Designing a minibinder for a Bacillota histidine phosphatase family protein

A tryptophan on a loop marks the site of interest on this target, a histidine phosphatase family protein from Bacillota. Structures and effects here are all computed, by comparing predicted interfaces, and none is measured.

Target: MKLFVVRHGETEANLAKRYLGHSDSPLTEAGTTQVRHVATRLKTEGITGIYSSDLARSIASASFLSRNIGIPVIKDSRLRELDFGVFDFMTYVEALNAYPQEVRSWYDDWEHSFPPQGESLSALQQRVHSFLSMLVRKNHKVVALYTHGGVCDLLLSEASGRSFVASQSRPGQCFELLLLPTCQGWQLHSY

Starting binder, 65 residues: LKRFRERNLADDELFTAEQVAELLGDVDEETVERIIAKLPSVKTTYNKAQVRAAIDEFLPDKFQN

Computed backbone of the complex, before any changes:
């Protein structure tokens, strides 16, 4: 199964350098242009399924492709961004001022540590892998996935073998992965 | 980065960019390069507070872009 993974377009919160987890922020004009361009590029790729995070910025981004090819968007909360908990919608400086020990502990080990009331990268990985385990069993050859920076960076990291920190996506980026079924589950590769 | 924070470094100790890279040996080379790019380019040596500030400037880029 070929995957087109799309990070939602730039939002107002991205411009303001805010953690954006489960809180909502509208796409900027530039963000809308980014995802409209992706939707035009993907129109001829033979996509038969569109999956998106159920967060509004991801649904809004996926809607351009859905209109172009006439395929409904299937929402799945397992594609959500990292839950930043109490840091949600804060800048780094605001979070560091309010929760100095928690910010430092989190950045020392975001794989297993988490923002208060939030989730670890390991917890995000588990729900994303649960989604991929479901998706690989579907009868699709080509699928579009609309999601967020943390999920995109995780998938890039796992497909390339590079670290999560070195794997950096941009708003409106579209990249191609290969999801192959195996006897043990599935494998993820760079296309 | 945990290794840097846990090391018992004197406040006035100075490090070259190459020595900073060694202090950050628990992360990959590309991440080290991105952190080093946050250090003041007009200087040739840095203290632990300057290294910490470069780390703190880099880390938000990962989750706030």
């Amino acid at each position: 199964m070929k995957l087109f993974v799309v990070r939602h377009g730039e939002t107002e919160a991205n411009l303001a350098k805010r953690y954006l987890g489960h809180s909502d922020s509208p796409l900027t004009e530039a963000g809308t242009t980014q995802v409209r361009h992706v939707a035009t590029r993907l129109k001829t790729e033979g996509i038969t399924g569109i999956y998106s995070s159920d967060l509004a910025r991801s649904i809004a981004s996926a809607s351009f492709l859905s209109r172009n090819i006439g395929i409904p968007v299937i929402k799945d909360s397992r594609l959500r961004e990292l839950d930043f908990g109490v840091f949600d919608f804060m800048t780094y400086v605001e979070a560091l001022n309010a929760y100095p020990q928690e910010v430092r502990s989190w950045y020392d080990d975001w794989e297993h540590s988490f923002p208060p009331q939030g989730e670890s990268l390991s917890a995000l990985q588990q729900r994303v892998h649960s989604f991929l385990s479901m998706l690989v069993r579907k009868n699709h050859k080509v699928v579009a996935l609309y999601t967020h920076g943390g999920v995109c960076d995780l998938l890039l990291s796992e497909a390339s073998g590079r670290s999560f920190v070195a794997s950096q996506s941009r708003p409106g980026q579209c990249f191609e992965l290969l999801l192959l079924p195996t006897c043990q589950g599935w494998q993820l590769h760079s296309y | 980065l945990k290794r840097f924070r846990e090391r018992n470094l004197a406040d006035d100790e100075l490090f070259t960019a190459e020595q900073v890279a060694e202090l950050l040996g628990d992360v990959d080379e590309e991440t080290v390069e991105r952190i080093i790019a946050k250090l003041p380019s007009v200087k040739t040596t840095y203290n632990k507070a300057q290294v910490r500030a470069a780390i703190d400037e880099f880390l938000p880029d990962k989750f706030q872009n």

Every mutation is in the binder. Each mutant is made from and compared with the baseline, the best design so far, which changes only where stated.

Q: If Arg34 became His and Phe63 became Trp, would predicted binding suffer?

A: No, it would hold about steady. Position 34 lies in binder helix 3, and 63, still aromatic, in helix 4. Neither this mutant nor the starting design docks reliably, so contacts cannot be trusted.

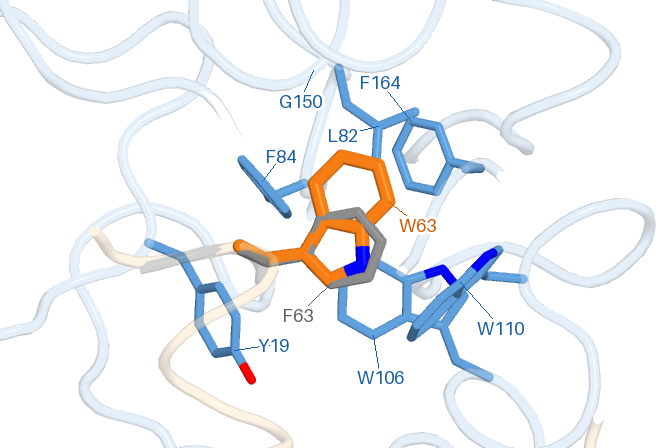
Phe63 to Trp near the target's Phe84, Trp110 and Phe164, with the old side chain gray, the new orange and target residues blue. Only one of the repeated predictions is pictured each time, with dashes for its possible hydrogen bonds; the text counts only contacts that most of the models share.

Q: What do Asp28 to Glu, Thr31 to Val, Asp56 to Ser and Phe63 to Ser do to predicted binding?

A: It weakens. Helix 4 loses a ring and a charge, but with the placement uncertain, the cause is unknown.

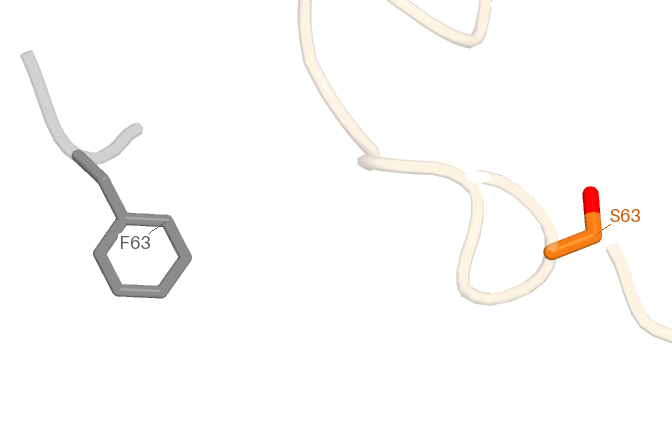
Phe63 to Ser, with the old binder overlaid on the new pose and no target residue near enough to draw.

Q: Consider Arg5 to Ile, Phe58 to Tyr, Leu59 to Arg and Phe63 to Ile. Do they raise, lower or preserve predicted binding?

A: They lower it. Helix 4 becomes less hydrophobic, though no dependable pose links that to the result.

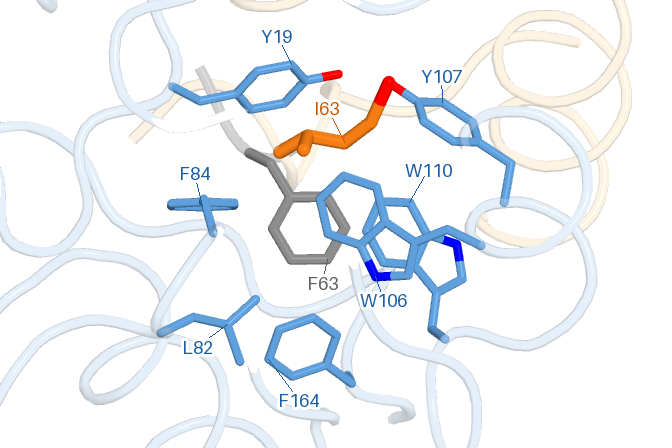
Phe63 to Ile near the target's Phe84, Trp106 and Trp110.

Q: With Lys2 to Arg, Glu30 to Asp, Asp61 to Arg and Phe63 to Asp, would predicted binding suffer?

A: Yes. Helix 4 has one charge reversed and another replacing a ring, and the docking remains unresolved.

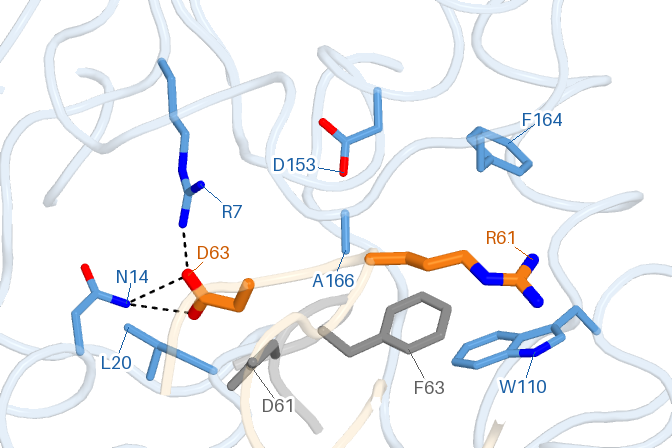
Phe63 to Asp and Asp61 to Arg near the target's Arg7, Trp110 and Asp153.

Q: How do Asp28 to Leu, Asp56 to His, Lys62 to Glu and Phe63 to Gln affect predicted binding?

A: It becomes weaker. Position 63 turns polar, but again there are no trustworthy contacts to interpret.

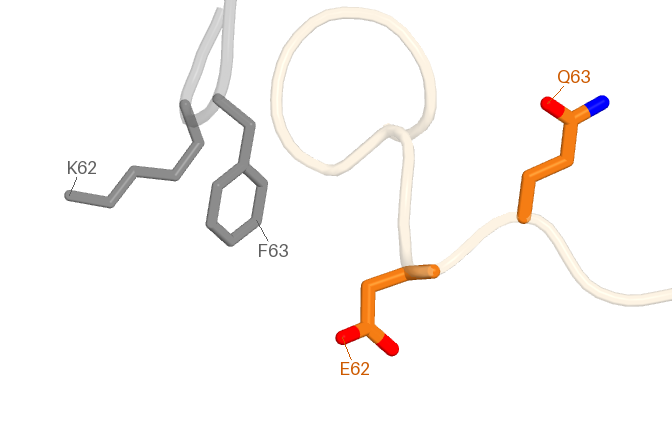
Phe63 to Gln and Lys62 to Glu, with the old binder superimposed on the new pose and no target residue within drawing range.

Q: Take Thr31 to Ile, Phe58 to Tyr and Gln64 to Leu. Does predicted binding rise, fall or hold?

A: It roughly holds. Two new hydrophobic side chains leave the binder's placement unsettled.

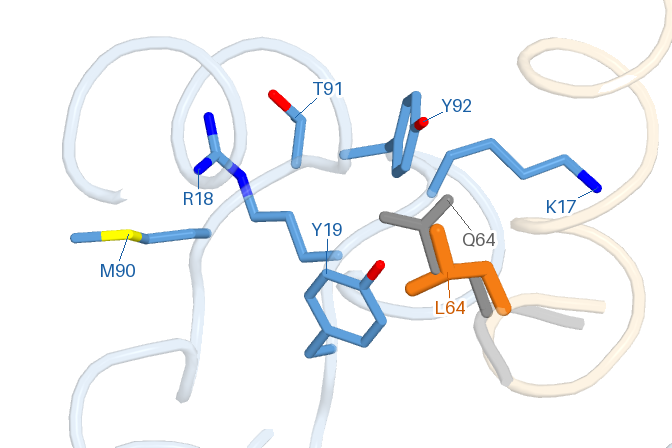
Gln64 to Leu near the target's Lys17, Tyr19 and Tyr92.

Q: If Lys2 became Pro and Phe63 became Leu, would predicted binding suffer?

A: Yes, and the pose stays uncertain. Proline could disturb helix 1, but every mutant so far without a ring at 63 fares worse, hinting that aromatic bulk matters there.

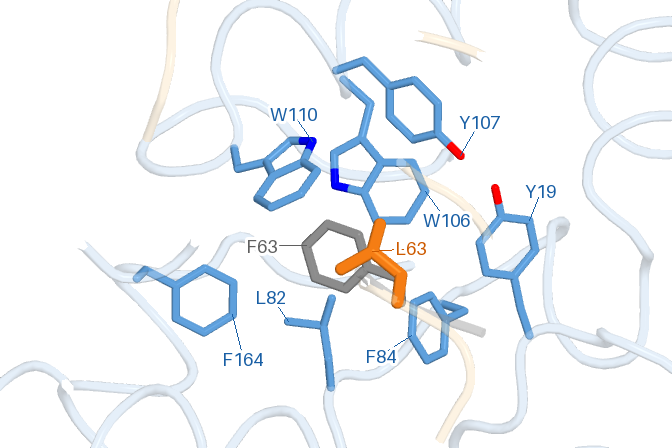
Phe63 to Leu near the target's Leu82, Phe84 and Trp110.

Q: What consequence do Glu30 to Asp, Asp56 to Arg, Pro60 to Ala and Lys62 to Val have for predicted binding?

A: It becomes far stronger, and this mutant is the new baseline. A credible pose appears, with helix 4 against the target: Arg56 meets the target's Arg104 and Tyr107, Ala60 its Tyr92 and Tyr107, and Val62 its Phe164 and Gln168. Asp30 makes no lasting contact. Removing proline may steady the helix, and valine suits an aromatic neighbor, but no mutation can be credited alone.

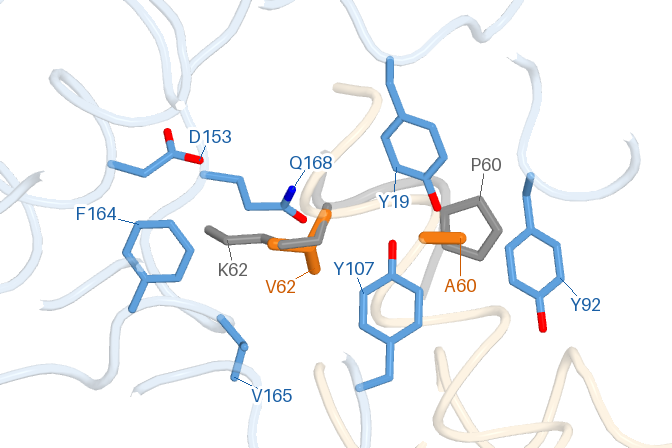
Lys62 to Val and Pro60 to Ala near the target's Tyr92, Tyr107, Phe164 and Gln168.

Q: Consider Arg52 to Lys and Glu57 to Pro. Do they raise, lower or preserve predicted binding?

A: They roughly preserve it. Lys52 keeps arginine's salt bridge to the target's Asp108, suggesting either positive side chain serves. Pro57 only grazes the target's Tyr92, where glutamate rested, but binder Arg56 now reaches that ring.

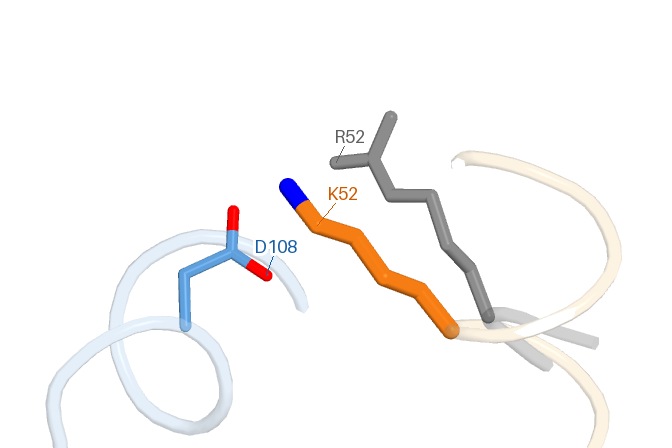
Arg52 to Lys beside the target's Asp108.

Q: With Arg34 to Lys, Leu59 to Ile, Val62 to Phe and Asn65 to Gln, would predicted binding suffer?

A: Yes. Gln65, at the binder's tip, loses asparagine's hydrogen bond to the target's Ser169 backbone, and position 34 loses its faint contacts. Ile59 and Phe62 both touch more of the target than before, so extra contact does not guarantee a better fit.

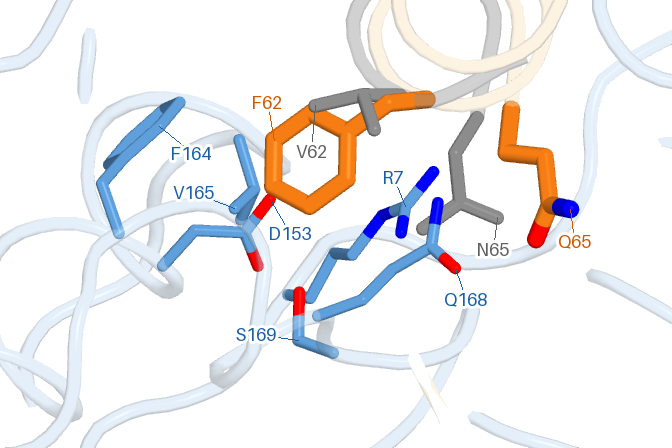
Val62 to Phe and Asn65 to Gln near the target's Arg7, Phe164 and Ser169.

Q: What do Asp28 to Glu and Gln64 to Ile do to predicted binding?

A: It strengthens, and both enter the baseline. On a binder loop, the longer Glu28 hydrogen-bonds to the side chain and backbone of the target's Ser163, while binder Asp30 takes over the salt bridge to the target's Arg162. Ile64 gives up a hydrogen bond to the target's Lys17 backbone but lies against its Lys17, Arg18, Tyr19 and Tyr92, whose carbon chains and rings plausibly suit a hydrophobic partner.

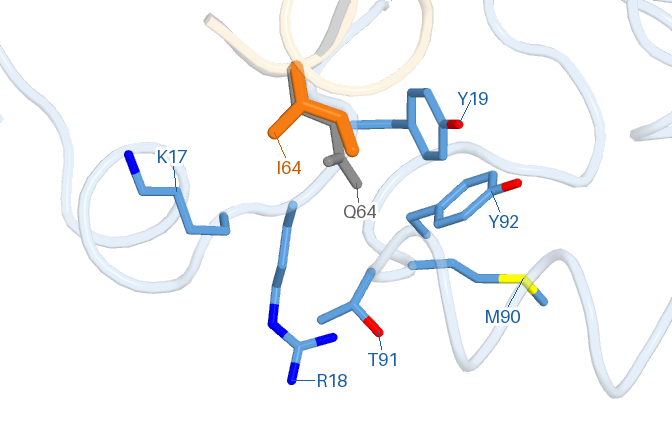
Gln64 to Ile near the target's Lys17, Arg18, Tyr19 and Tyr92.

Q: Take Glu28 to Leu, Phe58 to Gly, Val62 to Ala and Asn65 to Lys. Does predicted binding rise, fall or hold?

A: It falls sharply. Leu28 cannot keep the hydrogen bonds to the target's Ser163, Gly58 abandons its Val165, and Ala62 no longer reaches its Phe164. Lys65 gains a salt bridge to the target's Asp153 but brings positive charge near its Arg7.

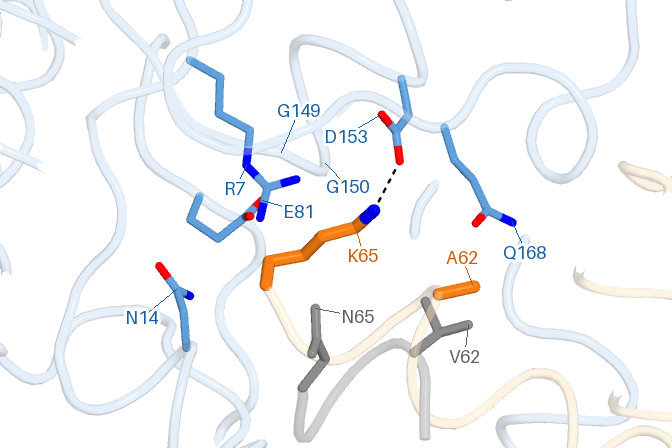
Asn65 to Lys and Val62 to Ala near the target's Arg7, Asp153 and Gln168, with the old binder overlaid on the new pose.

Q: With Arg5 to Lys, Glu28 to Gln, Phe58 to Tyr and Phe63 to Val, would predicted binding suffer?

A: Yes, greatly. Phe63 fills a pocket formed by the target's Leu82, Phe84, Trp106, Tyr107, Trp110 and Phe164, whereas valine reaches only Phe84 and Trp110. Neutral Gln28 also loses the bonds to the target's Ser163. Lys5 and Tyr58 keep their predecessors' contacts, making 63 and 28 the likelier causes.

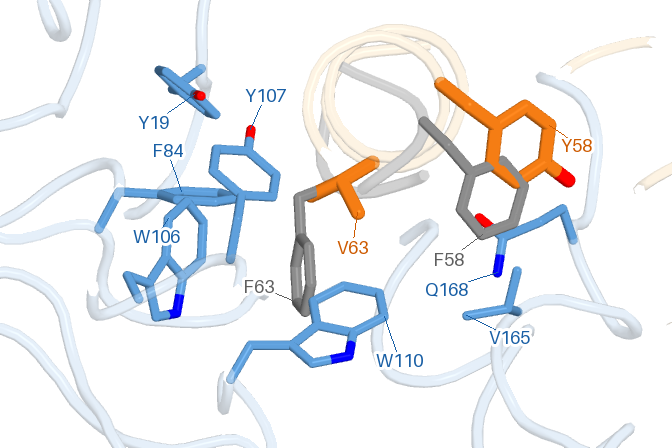
Phe63 to Val and Phe58 to Tyr near the target's Phe84, Trp110 and Val165.

Q: How do Lys2 to Phe, Arg56 to Leu, Leu59 to Ile and Val62 to Thr affect predicted binding?

A: It becomes weaker. Leu56 escapes the like charge of the target's Arg104 but forfeits a salt bridge to its Asp108. Ile59 leaves the target's Tyr107 for Trp106, and the more polar Thr62 leaves its Phe164. Any of these may contribute.

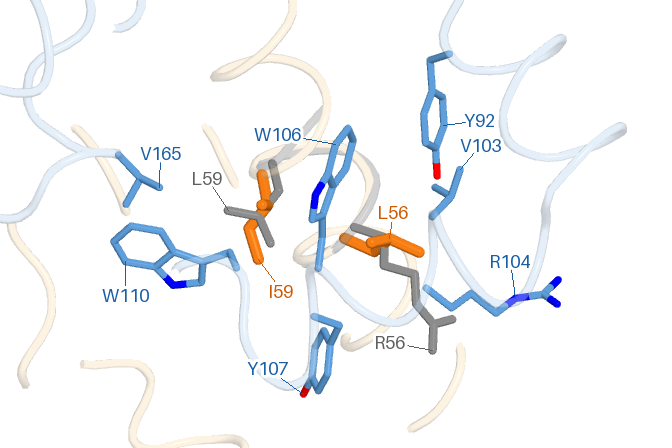
Arg56 to Leu and Leu59 to Ile near the target's Arg104, Tyr107 and Trp110.

Q: Consider Ala10 to Gly, Thr31 to Val and Ala53 to Gln. Do they raise, lower or preserve predicted binding?

A: They raise it, and all three join the baseline. Val31 settles against the target's Val165 and Ala166, which threonine only brushed, and a methyl in place of a hydroxyl probably suits that nonpolar patch. Gln53 reaches out to hydrogen-bond with the target's Tyr92, and binder Arg34 gains a bond to its Gln168. Position 10 stays off the interface.

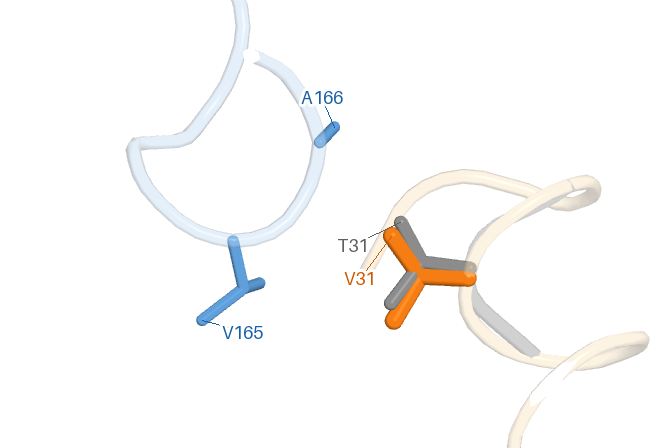
Thr31 to Val beside the target's Val165 and Ala166.

Q: If Arg5 became Gln and Asn65 became Phe, would predicted binding suffer?

A: Yes. Gln5 keeps the hydrogen bond to the target's Asp108 backbone, but Phe65 loses those to its Arg7 and Ser169. The new ring takes up the target's Leu82 and Phe84 while binder Phe63 loses both, suggesting the two rings compete.

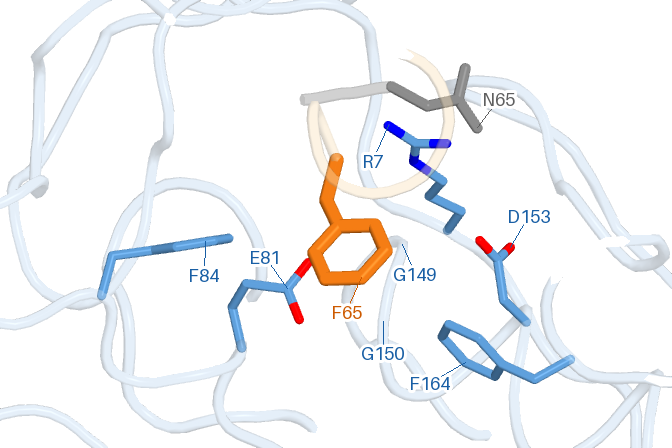
Asn65 to Phe near the target's Arg7, Phe84 and Phe164.

Q: What consequence do Asp30 to Trp, Val31 to Ile, Val62 to Phe and Ile64 to Asp have for predicted binding?

A: It becomes far weaker, and the pose is no longer reliable. Tryptophan cannot replace the salt bridge to the target's Arg162, and Asp64 puts charge where isoleucine lay against its tyrosines. Both are plausible causes, as is added bulk at 31 and 62.

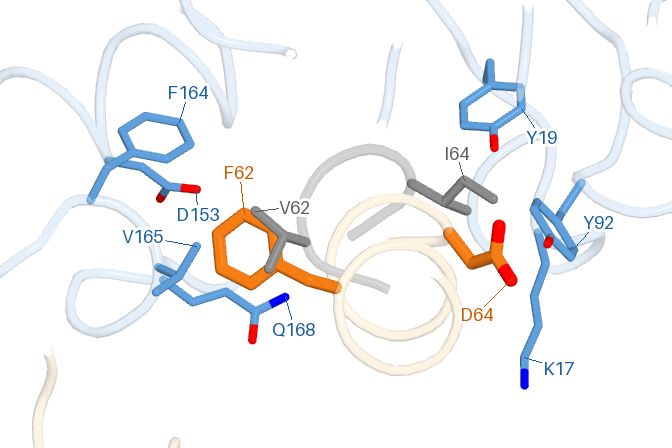
Val62 to Phe and Ile64 to Asp near the target's Tyr19, Tyr92 and Phe164.

Q: Take Arg56 to Asp and Ala60 to Asp. Does predicted binding rise, fall or hold?

A: It falls. Asp56 pairs with the target's Arg104 in place of its Asp108, while Asp60 loses its Tyr107 and keeps only Tyr92. A charge probably sits poorly where alanine tucked against two rings, though the mutations cannot be separated.

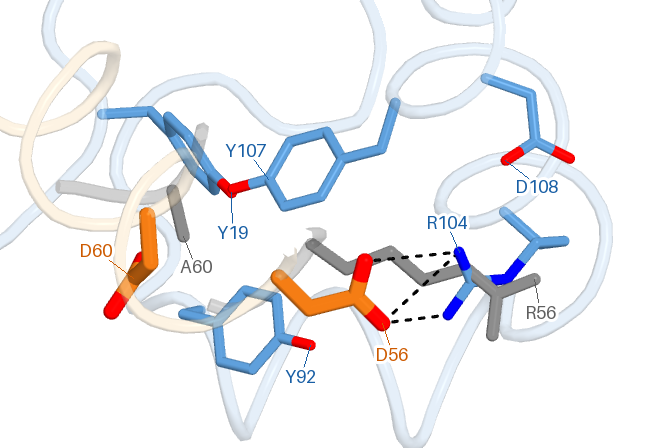
Arg56 to Asp and Ala60 to Asp near the target's Tyr92, Arg104, Tyr107 and Asp108.

The best design overall is the baseline completed by Gly10, Val31 and Gln53, predicted to bind far better than the start: LKRFRERNLGDDELFTAEQVAELLGDVEEDVVERIIAKLPSVKTTYNKAQVRQAIREFLADVFIN

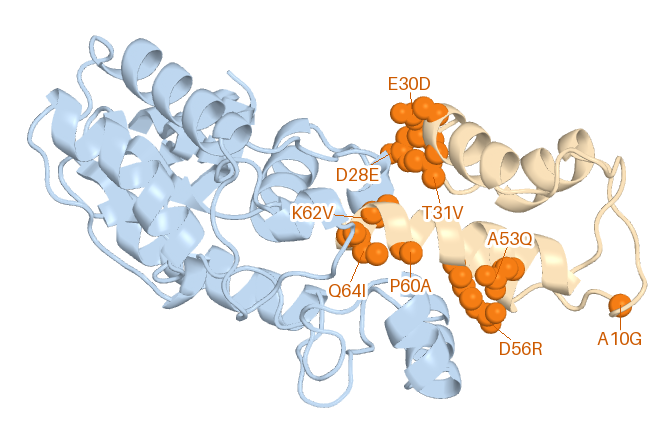
The final complex, with the target pale blue, the binder pale orange and side chains that differ from the start as orange spheres.

The predictions favor an interface carried by binder helix 4, though every inference comes from grouped mutations. Position 63 wants an aromatic ring for the target's pocket around Trp110, supported by Leu59, a small Ala60 and medium-sized hydrophobes at 62 and 64. Phe58 and Val31 cover the target's Val165. Around this core, the favored pairings, binder first, are Glu28 with Ser163, Asp30 with Arg162, Gln53 with Tyr92, Arg56 with Asp108, and Asn65 with Arg7 and Ser169. The predictions argue against losing the ring at 63, placing acids at 60 or 64, enlarging 62 or 65, and removing the charges at 28, 30 or 56.